# Side-chain changes in a nanobody against a bacterial rhodanese domain

The target was a bacterial rhodanese domain-containing protein.

Target sequence: MQAPPVHQRDFIMVFRNILPLVMNLESISTEELNGILAQENVHVFDMNDSSRWQQTHIPGAQNLDPNSISESDLNADKNSTLVFYCSNPMCRKAPNAAKKVKGMGFNDVRVLSAGITGWMSDGYEVEAA

Starting nanobody, numbered sequentially along the chain: QVQLQESGGGLVQPGGSLRLSCAASGLTGRLIIMGWFRQAPGKEREFVAMIYWSDGSTDYADSVKGRFTISRDNGKNTVYLQMDSLKPEDTAVYYCAALEASSSGTITRRGRPSWGQGTQVTVSS

A model of the two together, with the target as the first chain:
Amino acid sequence: MQAPPVHQRDFIMVFRNILPLVMNLESISTEELNGILAQENVHVFDMNDSSRWQQTHIPGAQNLDPNSISESDLNADKNSTLVFYCSNPMCRKAPNAAKKVKGMGFNDVRVLSAGITGWMSDGYEVEAA
Amino acid sequence: QVQLQESGGGLVQPGGSLRLSCAASGLTGRLIIMGWFRQAPGKEREFVAMIYWSDGSTDYADSVKGRFTISRDNGKNTVYLQMDSLKPEDTAVYYCAALEASSSGTITRRGRPSWGQGTQVTVSS
């Protein structure tokens, strides 16, 4: 069996994804998320403090408290794509929230491990409230 | 268009210090964040430190906490990065970044980071 060649950028993205990998969670890259942000079945959840979210967040991202997420807070079909992020690849808020939400029966739950700082570092557009 | 003028890079021995400066001009909207990112050869650009313009609060990458300090002169739209206890791993091109949210009369504002041309920091053994 021959694995496909890995581009240098792909190696760097794998290192960003260490936390979701060891937690058996799906991840999503900044490039992939930017490509699907406009889809109505994609819901992006910002796990950062409200004051940080108000100053900068991924376009359309909803701010939720990672310690008290309920199924009703998500307001999404079980087959929707749900993306969770916080500040950076070592932040545990987003992987922990994703694990909890996956346990609620959502079928497509992903972590943007890059976080808001990786999103900005990759040059993508942000919103402020 | 925002223009960012970086200065202060150079060659330094391990354990040494450098102070980077960056001044923003040409702002047309609300300044949200100024900060520093860095890129070592063969690696993606990574976050170092940023300061939120509204309240002066700061965030740091774990790799620089306790060694680097970001500060500002909000009257001059200028940020500084004091880099102490420098290590060879800190060798990189350091880029100043500014996030400006455009004013449009909408409820939300959008923007992309603006980047300086970078200043080289080399920590040699």

All structures and binding outcomes here were computed, and none was measured.

## Side chains of CDR3 and CDR2

R110Q was expected to be a much weaker binder than the starting design. The binder's Arg110, in CDR3, had lain against the target's Glu125 and Glu127 and formed salt bridges with both. Glutamine is smaller and neutral, and probably offered little to replace those interactions. The variant could not be placed reliably on the target.

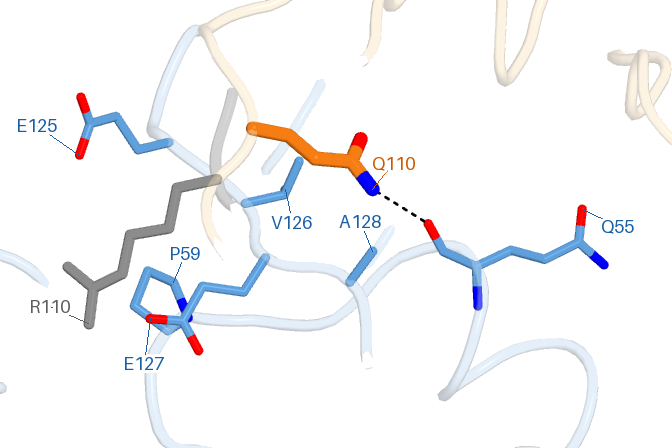
R110Q near the target's Glu125 and Glu127, with the old side chain in gray, the new one in orange and target residues in blue. Each close-up shows one of several predicted models, with close polar atoms joined by dashes; some don't hold up in repeat predictions, and the text doesn't count them.

R30K + S57D + R110K + P113G was strongly disfavored by the calculation, and its pose was uncertain. Lysine kept the charge at binder position 110, but not arginine's flat guanidinium group. The binder's Ser57 had hydrogen-bonded to the target's Arg52, its Pro113 had rested on the target's Met120, and its Arg30 had no steady partner. No single change could be blamed.

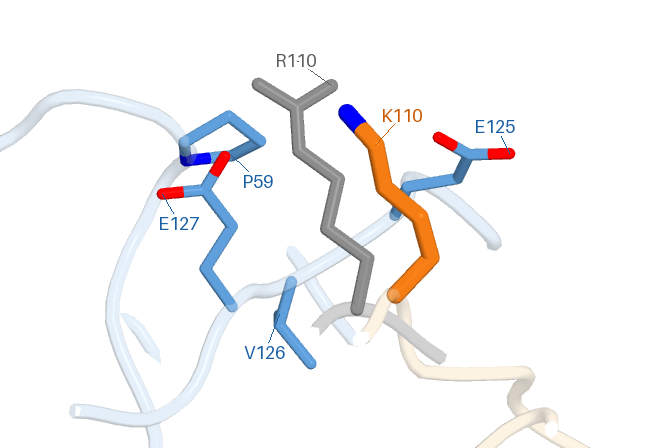
R110K beside the target's Glu125, Val126 and Glu127.

Y52W + D55E + R109Y + G111P was expected to hurt, and gave no dependable complex. In CDR2, it altered Tyr52, which contacted the target's Arg52 and Gln55, and the peripheral Asp55. In CDR3, Arg109 and Gly111 had made backbone hydrogen bonds with the target's Ala128 and Val126. Proline lacks an amide hydrogen and may have disrupted this strand-like pairing, although it was not tested alone.

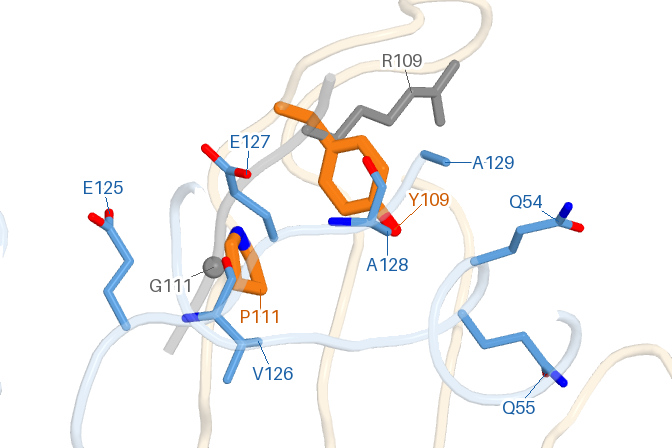
R109Y + G111P overlaid on the earlier pose, near the target's Val126 and Ala128.

The calculation strongly disfavored Y52R, for which no clear binding mode emerged. The ring of the binder's Tyr52 had packed against the target's Arg52 and Gln55. The change removed that ring and likely brought two positive charges together.

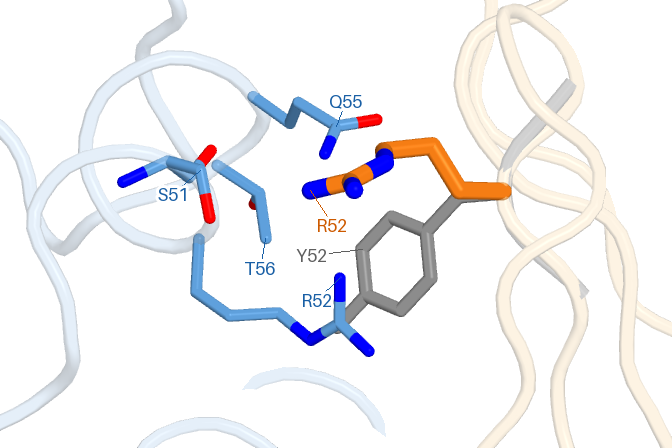
Y52R overlaid on the earlier pose, near the target's Arg52 and Gln55.

A much weaker binder was expected from I32Y + Y52P + R109N + P113G, whose placement was also unresolved. All four binder positions had touched the target: Ile32 (CDR1) at Gln55, Tyr52 at Arg52 and Gln55, Arg109 at Ala128, and Pro113 at Met120. Losing both the tyrosine and proline rings may have removed too much packing.

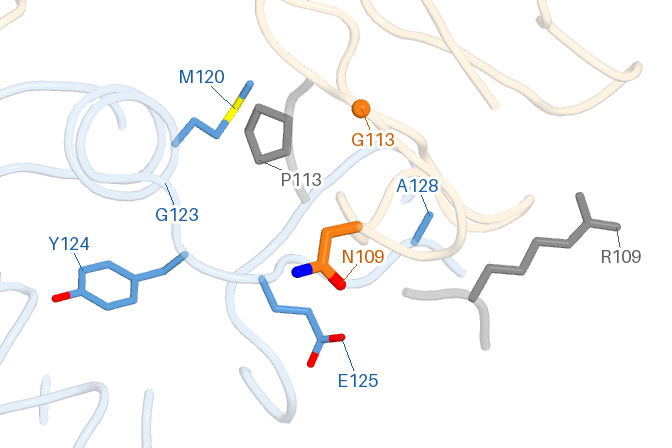
R109N + P113G overlaid on the earlier pose, near the target's Met120 and Ala128.

## The CDR3 backbone and its neighbors

R109E was expected to help greatly, and the variant became the current lead. Binder position 109 kept its backbone hydrogen bond with the target's Ala128, and the neighboring Thr108 gained a hydrogen bond to the target's Glu127. The glutamate side chain found no partner, so the contacts explained little of so large an effect.

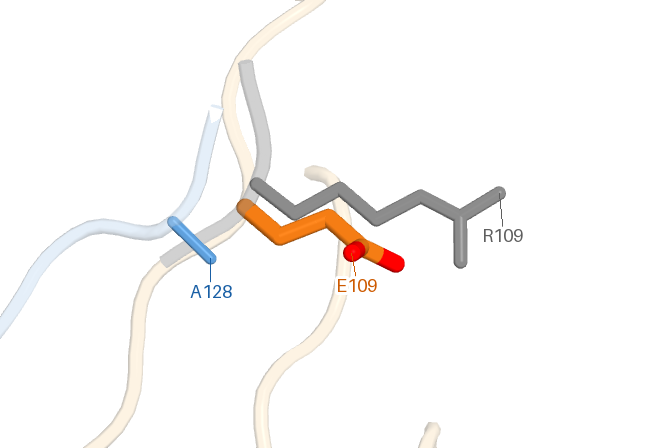
R109E beside the target's Ala128.

Against this lead, I32S + Y52V + G111R + P113M was expected to hurt badly, and no reliable pose was found. The binder's Ile32 had only grazed the target's Gln55, while its Pro113 had contacted the target's Met120 and Gly123. Removing the binder's Tyr52 ring, or crowding the backbone pairing between its Gly111 and the target's Val126, were plausible but unseparated causes.

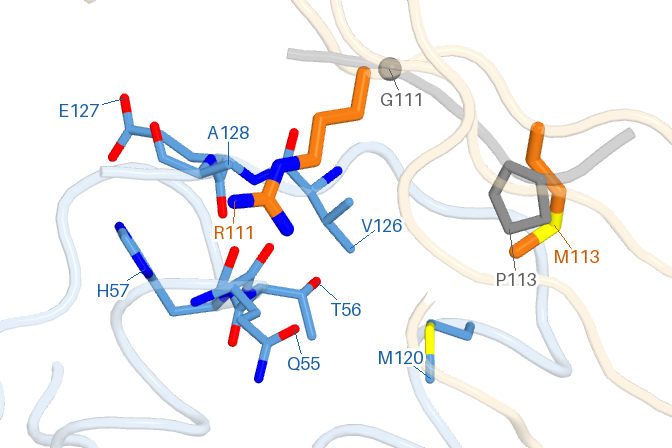
P113M + G111R overlaid on the earlier pose, near the target's Met120 and Val126.

D55H + E109I + G111I + R112H was expected to be a far weaker binder, with an uncertain position on the target. Besides the peripheral Asp55, it replaced three binder residues that had hydrogen-bonded to the target's backbone: Glu109 to Ala128, Gly111 to Val126 and Arg112 to Gly123. Branched isoleucines may have distorted this closely fitted segment.

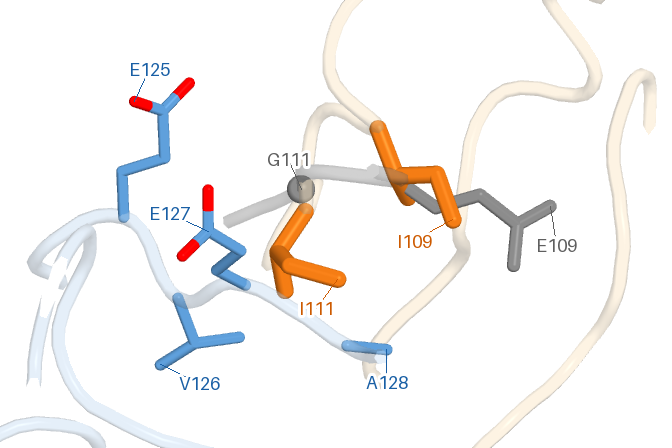
E109I + G111I overlaid on the earlier pose, near the target's Val126 and Ala128.

I107G was favored by the calculation and was carried forward in the new lead. Neither residue at this CDR3 position touched the target steadily. In the binder's framework, Lys43 gained contact with the target's Met13, while Glu44 lost contact with the target's Ile12. Glycine may have let the loop settle more easily, but no direct contact accounted for the gain.

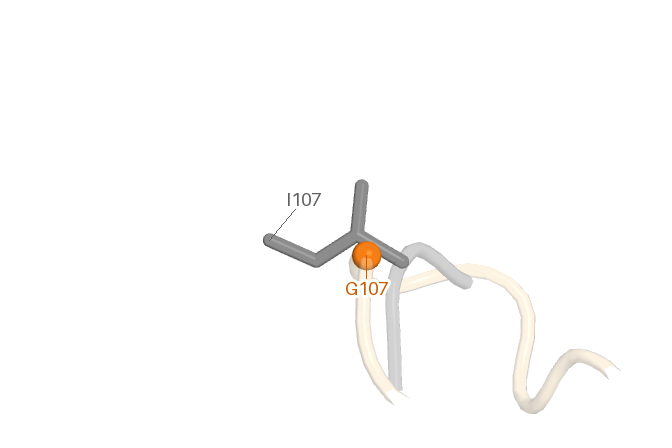
I107G, with no target residue close enough to be drawn.

S102K + T108I + E109R + P113M was expected to be a stronger binder and became the current lead. Among these CDR3 residues, Lys102 had no steady partner, Ile108 still lay against the target's Glu127, and the restored Arg109 added packing on the target's Ala129 to its backbone bond. Met113 kept the target's Met120, a natural hydrophobic partner, but lost Gly123.

Elsewhere, the binder's Arg30 reached the backbone of the target's Ala129, and its Ile32 and Phe37 gained the target's Ala128 and Thr117, respectively. The binder's Glu44 no longer sat near the like-charged target Asp122, although its Lys43 contact and an Arg45 backbone hydrogen bond were lost. The benefit belonged to the set, and did not show that arginine alone surpassed glutamate at position 109.

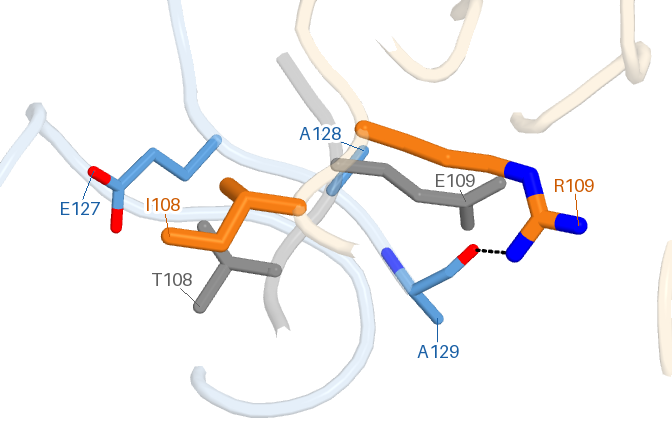
E109R + T108I beside the target's Glu127, Ala128 and Ala129.

The single change G111H was expected to hurt. Its backbone hydrogen bond with the target's Val126 survived, but CDR1 shifted: Arg30, Ile32 and Ile33 lost the target's Ala129, Ala128 and Met120, respectively. Gains elsewhere, including the binder's Ile32 on the target's Gln55, apparently did not compensate. This suggested that position 111 had little room for a bulky side chain.

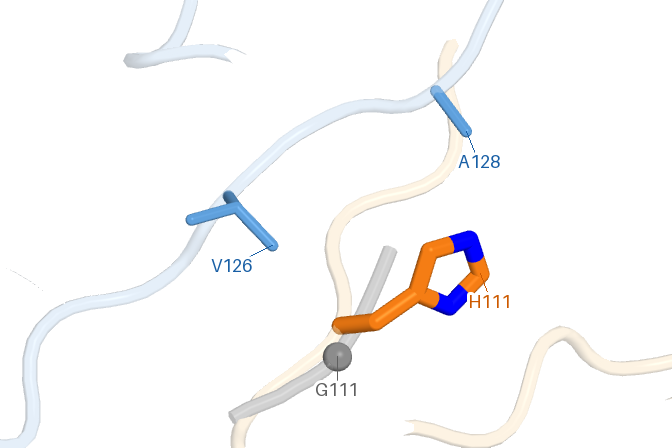
G111H beside the target's Val126 and Ala128.

## Contacts around the target's Arg52 and C-terminal strand

S57T + D59W + R109V + R110M was heavily disfavored, and the calculation settled on no pose. It removed salt bridges in two places, from the binder's Asp59 to the target's Arg52 and from the binder's Arg110 to the target's Glu125 and Glu127. Binder contacts from Ser57 to the target's Arg52 and from Arg109 to its Ala129 were also at stake, so the cause remained open.

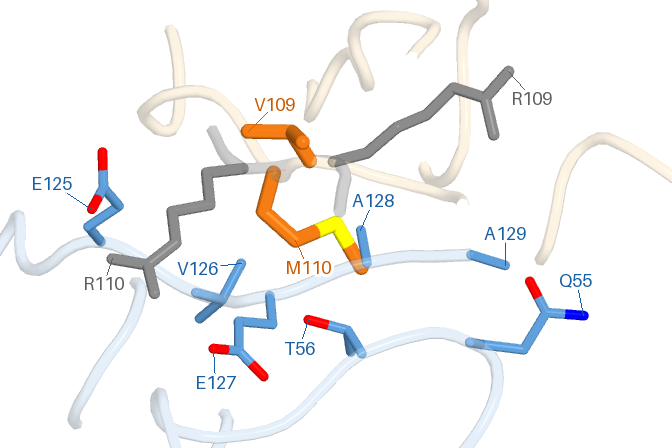
R110M + R109V overlaid on the earlier pose, along the target's Glu125 to Ala129.

R110W was expected to make little difference and was not adopted. Tryptophan gave up both salt bridges, but still covered the target's Glu125 and Glu127 and also reached its Pro59. Charge at binder position 110 therefore appeared dispensable when a broad, flat side chain supplied enough packing, as the smaller glutamine presumably had not.

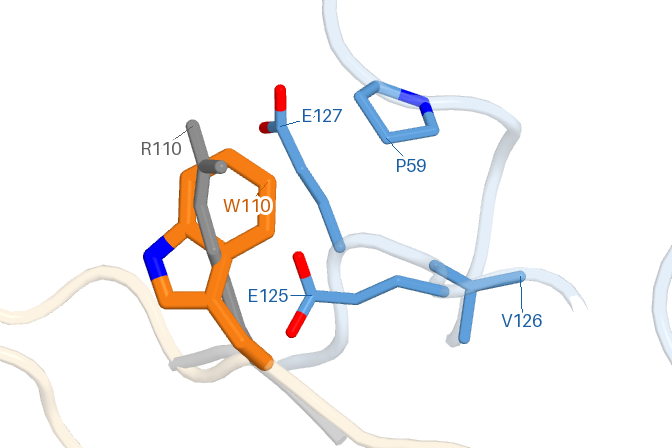
R110W beside the target's Pro59, Glu125 and Glu127.

Y52E + D59Y + I108Y + R110A was expected to bind far more weakly, and its complex was poorly defined. Facing the target's Arg52, the binder lost its Tyr52 ring and Asp59 charge. Facing the target's Glu127, Ile108 grew bulkier while Arg110 shrank to a methyl group. Both patches may have suffered.

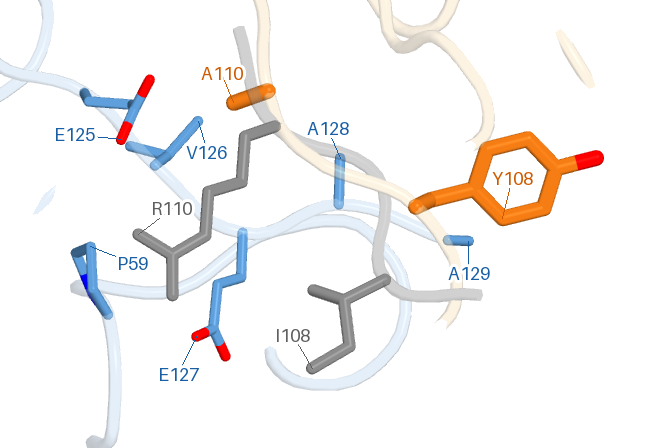
R110A + I108Y overlaid on the earlier pose, near the target's Glu125 and Glu127.

The calculation disfavored D55E. The binder's Asp55 had only brushed the target's Gln55, whereas the longer glutamate formed a salt bridge with the target's Arg52. However, the binder's Ser54 lost its hydrogen bond to the target's Gln55, its Arg30 left the target's Ala129, and its Ile32 moved from the target's Ala128 to Gln55. The new ion pair seemingly cost more than it added.

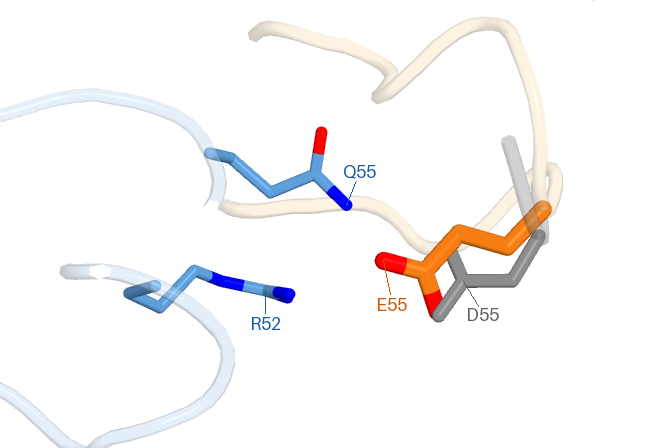
D55E beside the target's Arg52 and Gln55.

R30I + Y52F + D59L + L99Y was expected to hurt severely, and no trustworthy pose resulted. It removed the binder side chains that bonded to the target's Ala129 (Arg30) and Arg52 (Asp59), and stripped the hydroxyl from Tyr52. It also enlarged the binder's Leu99, which had rested on the target's Val126. The lost polar contacts were a plausible cause, though none was isolated.

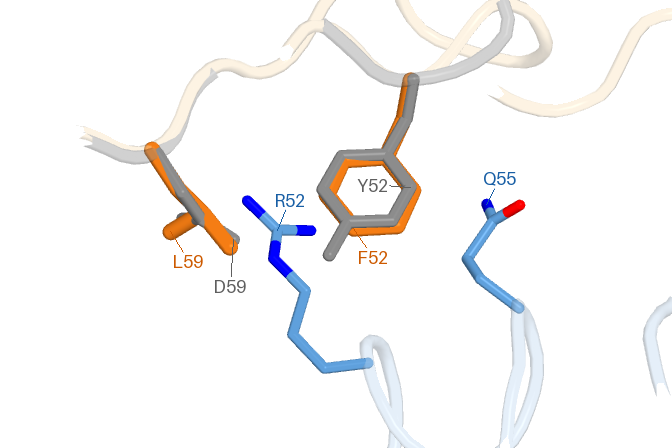
Y52F + D59L overlaid on the earlier pose, near the target's Arg52 and Gln55.

R109Y was expected to be a weaker binder than the current lead. Tyrosine retained the backbone hydrogen bond with the target's Ala128 but not the packing on its Ala129, and the binder's Ile32 again moved from the target's Ala128 to Gln55. A rigid ring may have fitted this spot less well than flexible arginine or glutamate.

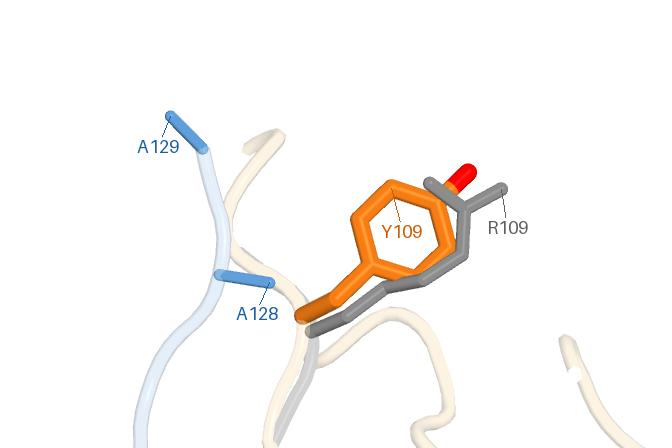
R109Y beside the target's Ala128 and Ala129.

R112Y was expected neither to help nor to hurt appreciably, so the lead stood. The binder's Arg112 had hydrogen-bonded to the backbone of the target's Gly123 and touched its Glu125. Tyrosine kept the latter contact and exchanged the bond for packing on the target's Tyr124, apparently an even trade.

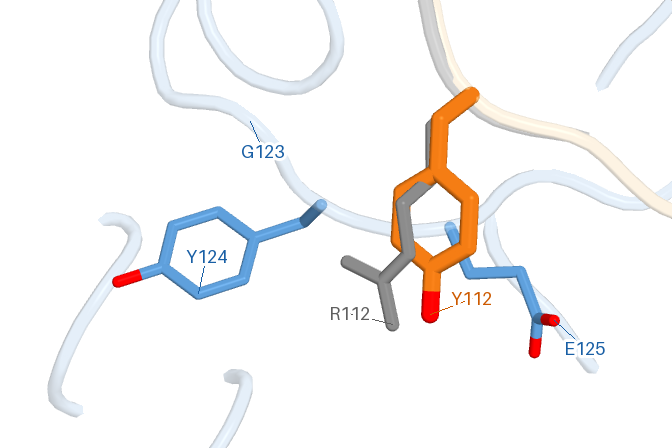
R112Y beside the target's Gly123, Tyr124 and Glu125.

## The interface as a whole

The best design carried S102K + I107G + T108I + P113M, with position 109 back at arginine. It was expected to be a much stronger binder than the starting design, and its interface was predicted with confidence.

Final sequence: QVQLQESGGGLVQPGGSLRLSCAASGLTGRLIIMGWFRQAPGKEREFVAMIYWSDGSTDYADSVKGRFTISRDNGKNTVYLQMDSLKPEDTAVYYCAALEAKSSGTGIRRGRMSWGQGTQVTVSS

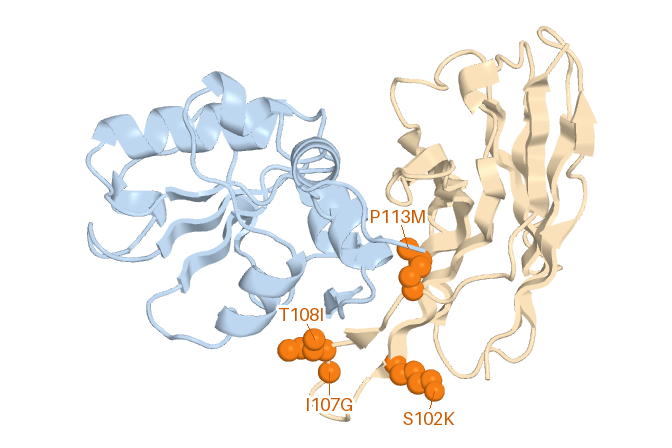
The final complex, with the target in pale blue, the binder in pale orange and side chains that differ from the start as orange spheres.

The predictions favored a CDR3 whose backbone paired with the target's Val126 and Ala128, using glycine at binder position 111 and flexible arginine or glutamate at 109. Binder positions 110 and 112 accepted arginine or a large aromatic residue (tryptophan and tyrosine, respectively), and glycine was preferred to isoleucine at 107.

Around the target's Arg52 and Gln55, the favored designs kept the binder's Tyr52, Ser54, Ser57 and Asp59, supplying a ring, hydrogen bonds and a countercharge. The best design covered the target's Thr117, Met120 and Ser121 with hydrophobic Ile33, Phe37, Phe47, Met113 and Trp115, and paired its Glu44 with the target's Arg16, although none of these was tested singly.

The calculations argued against glutamine at binder position 110, arginine at 52, bulk at 111, tyrosine at 109 and glutamate at 55. The last three each drew CDR1 off the target's C-terminus, a contact that appeared worth preserving even when a new salt bridge was available.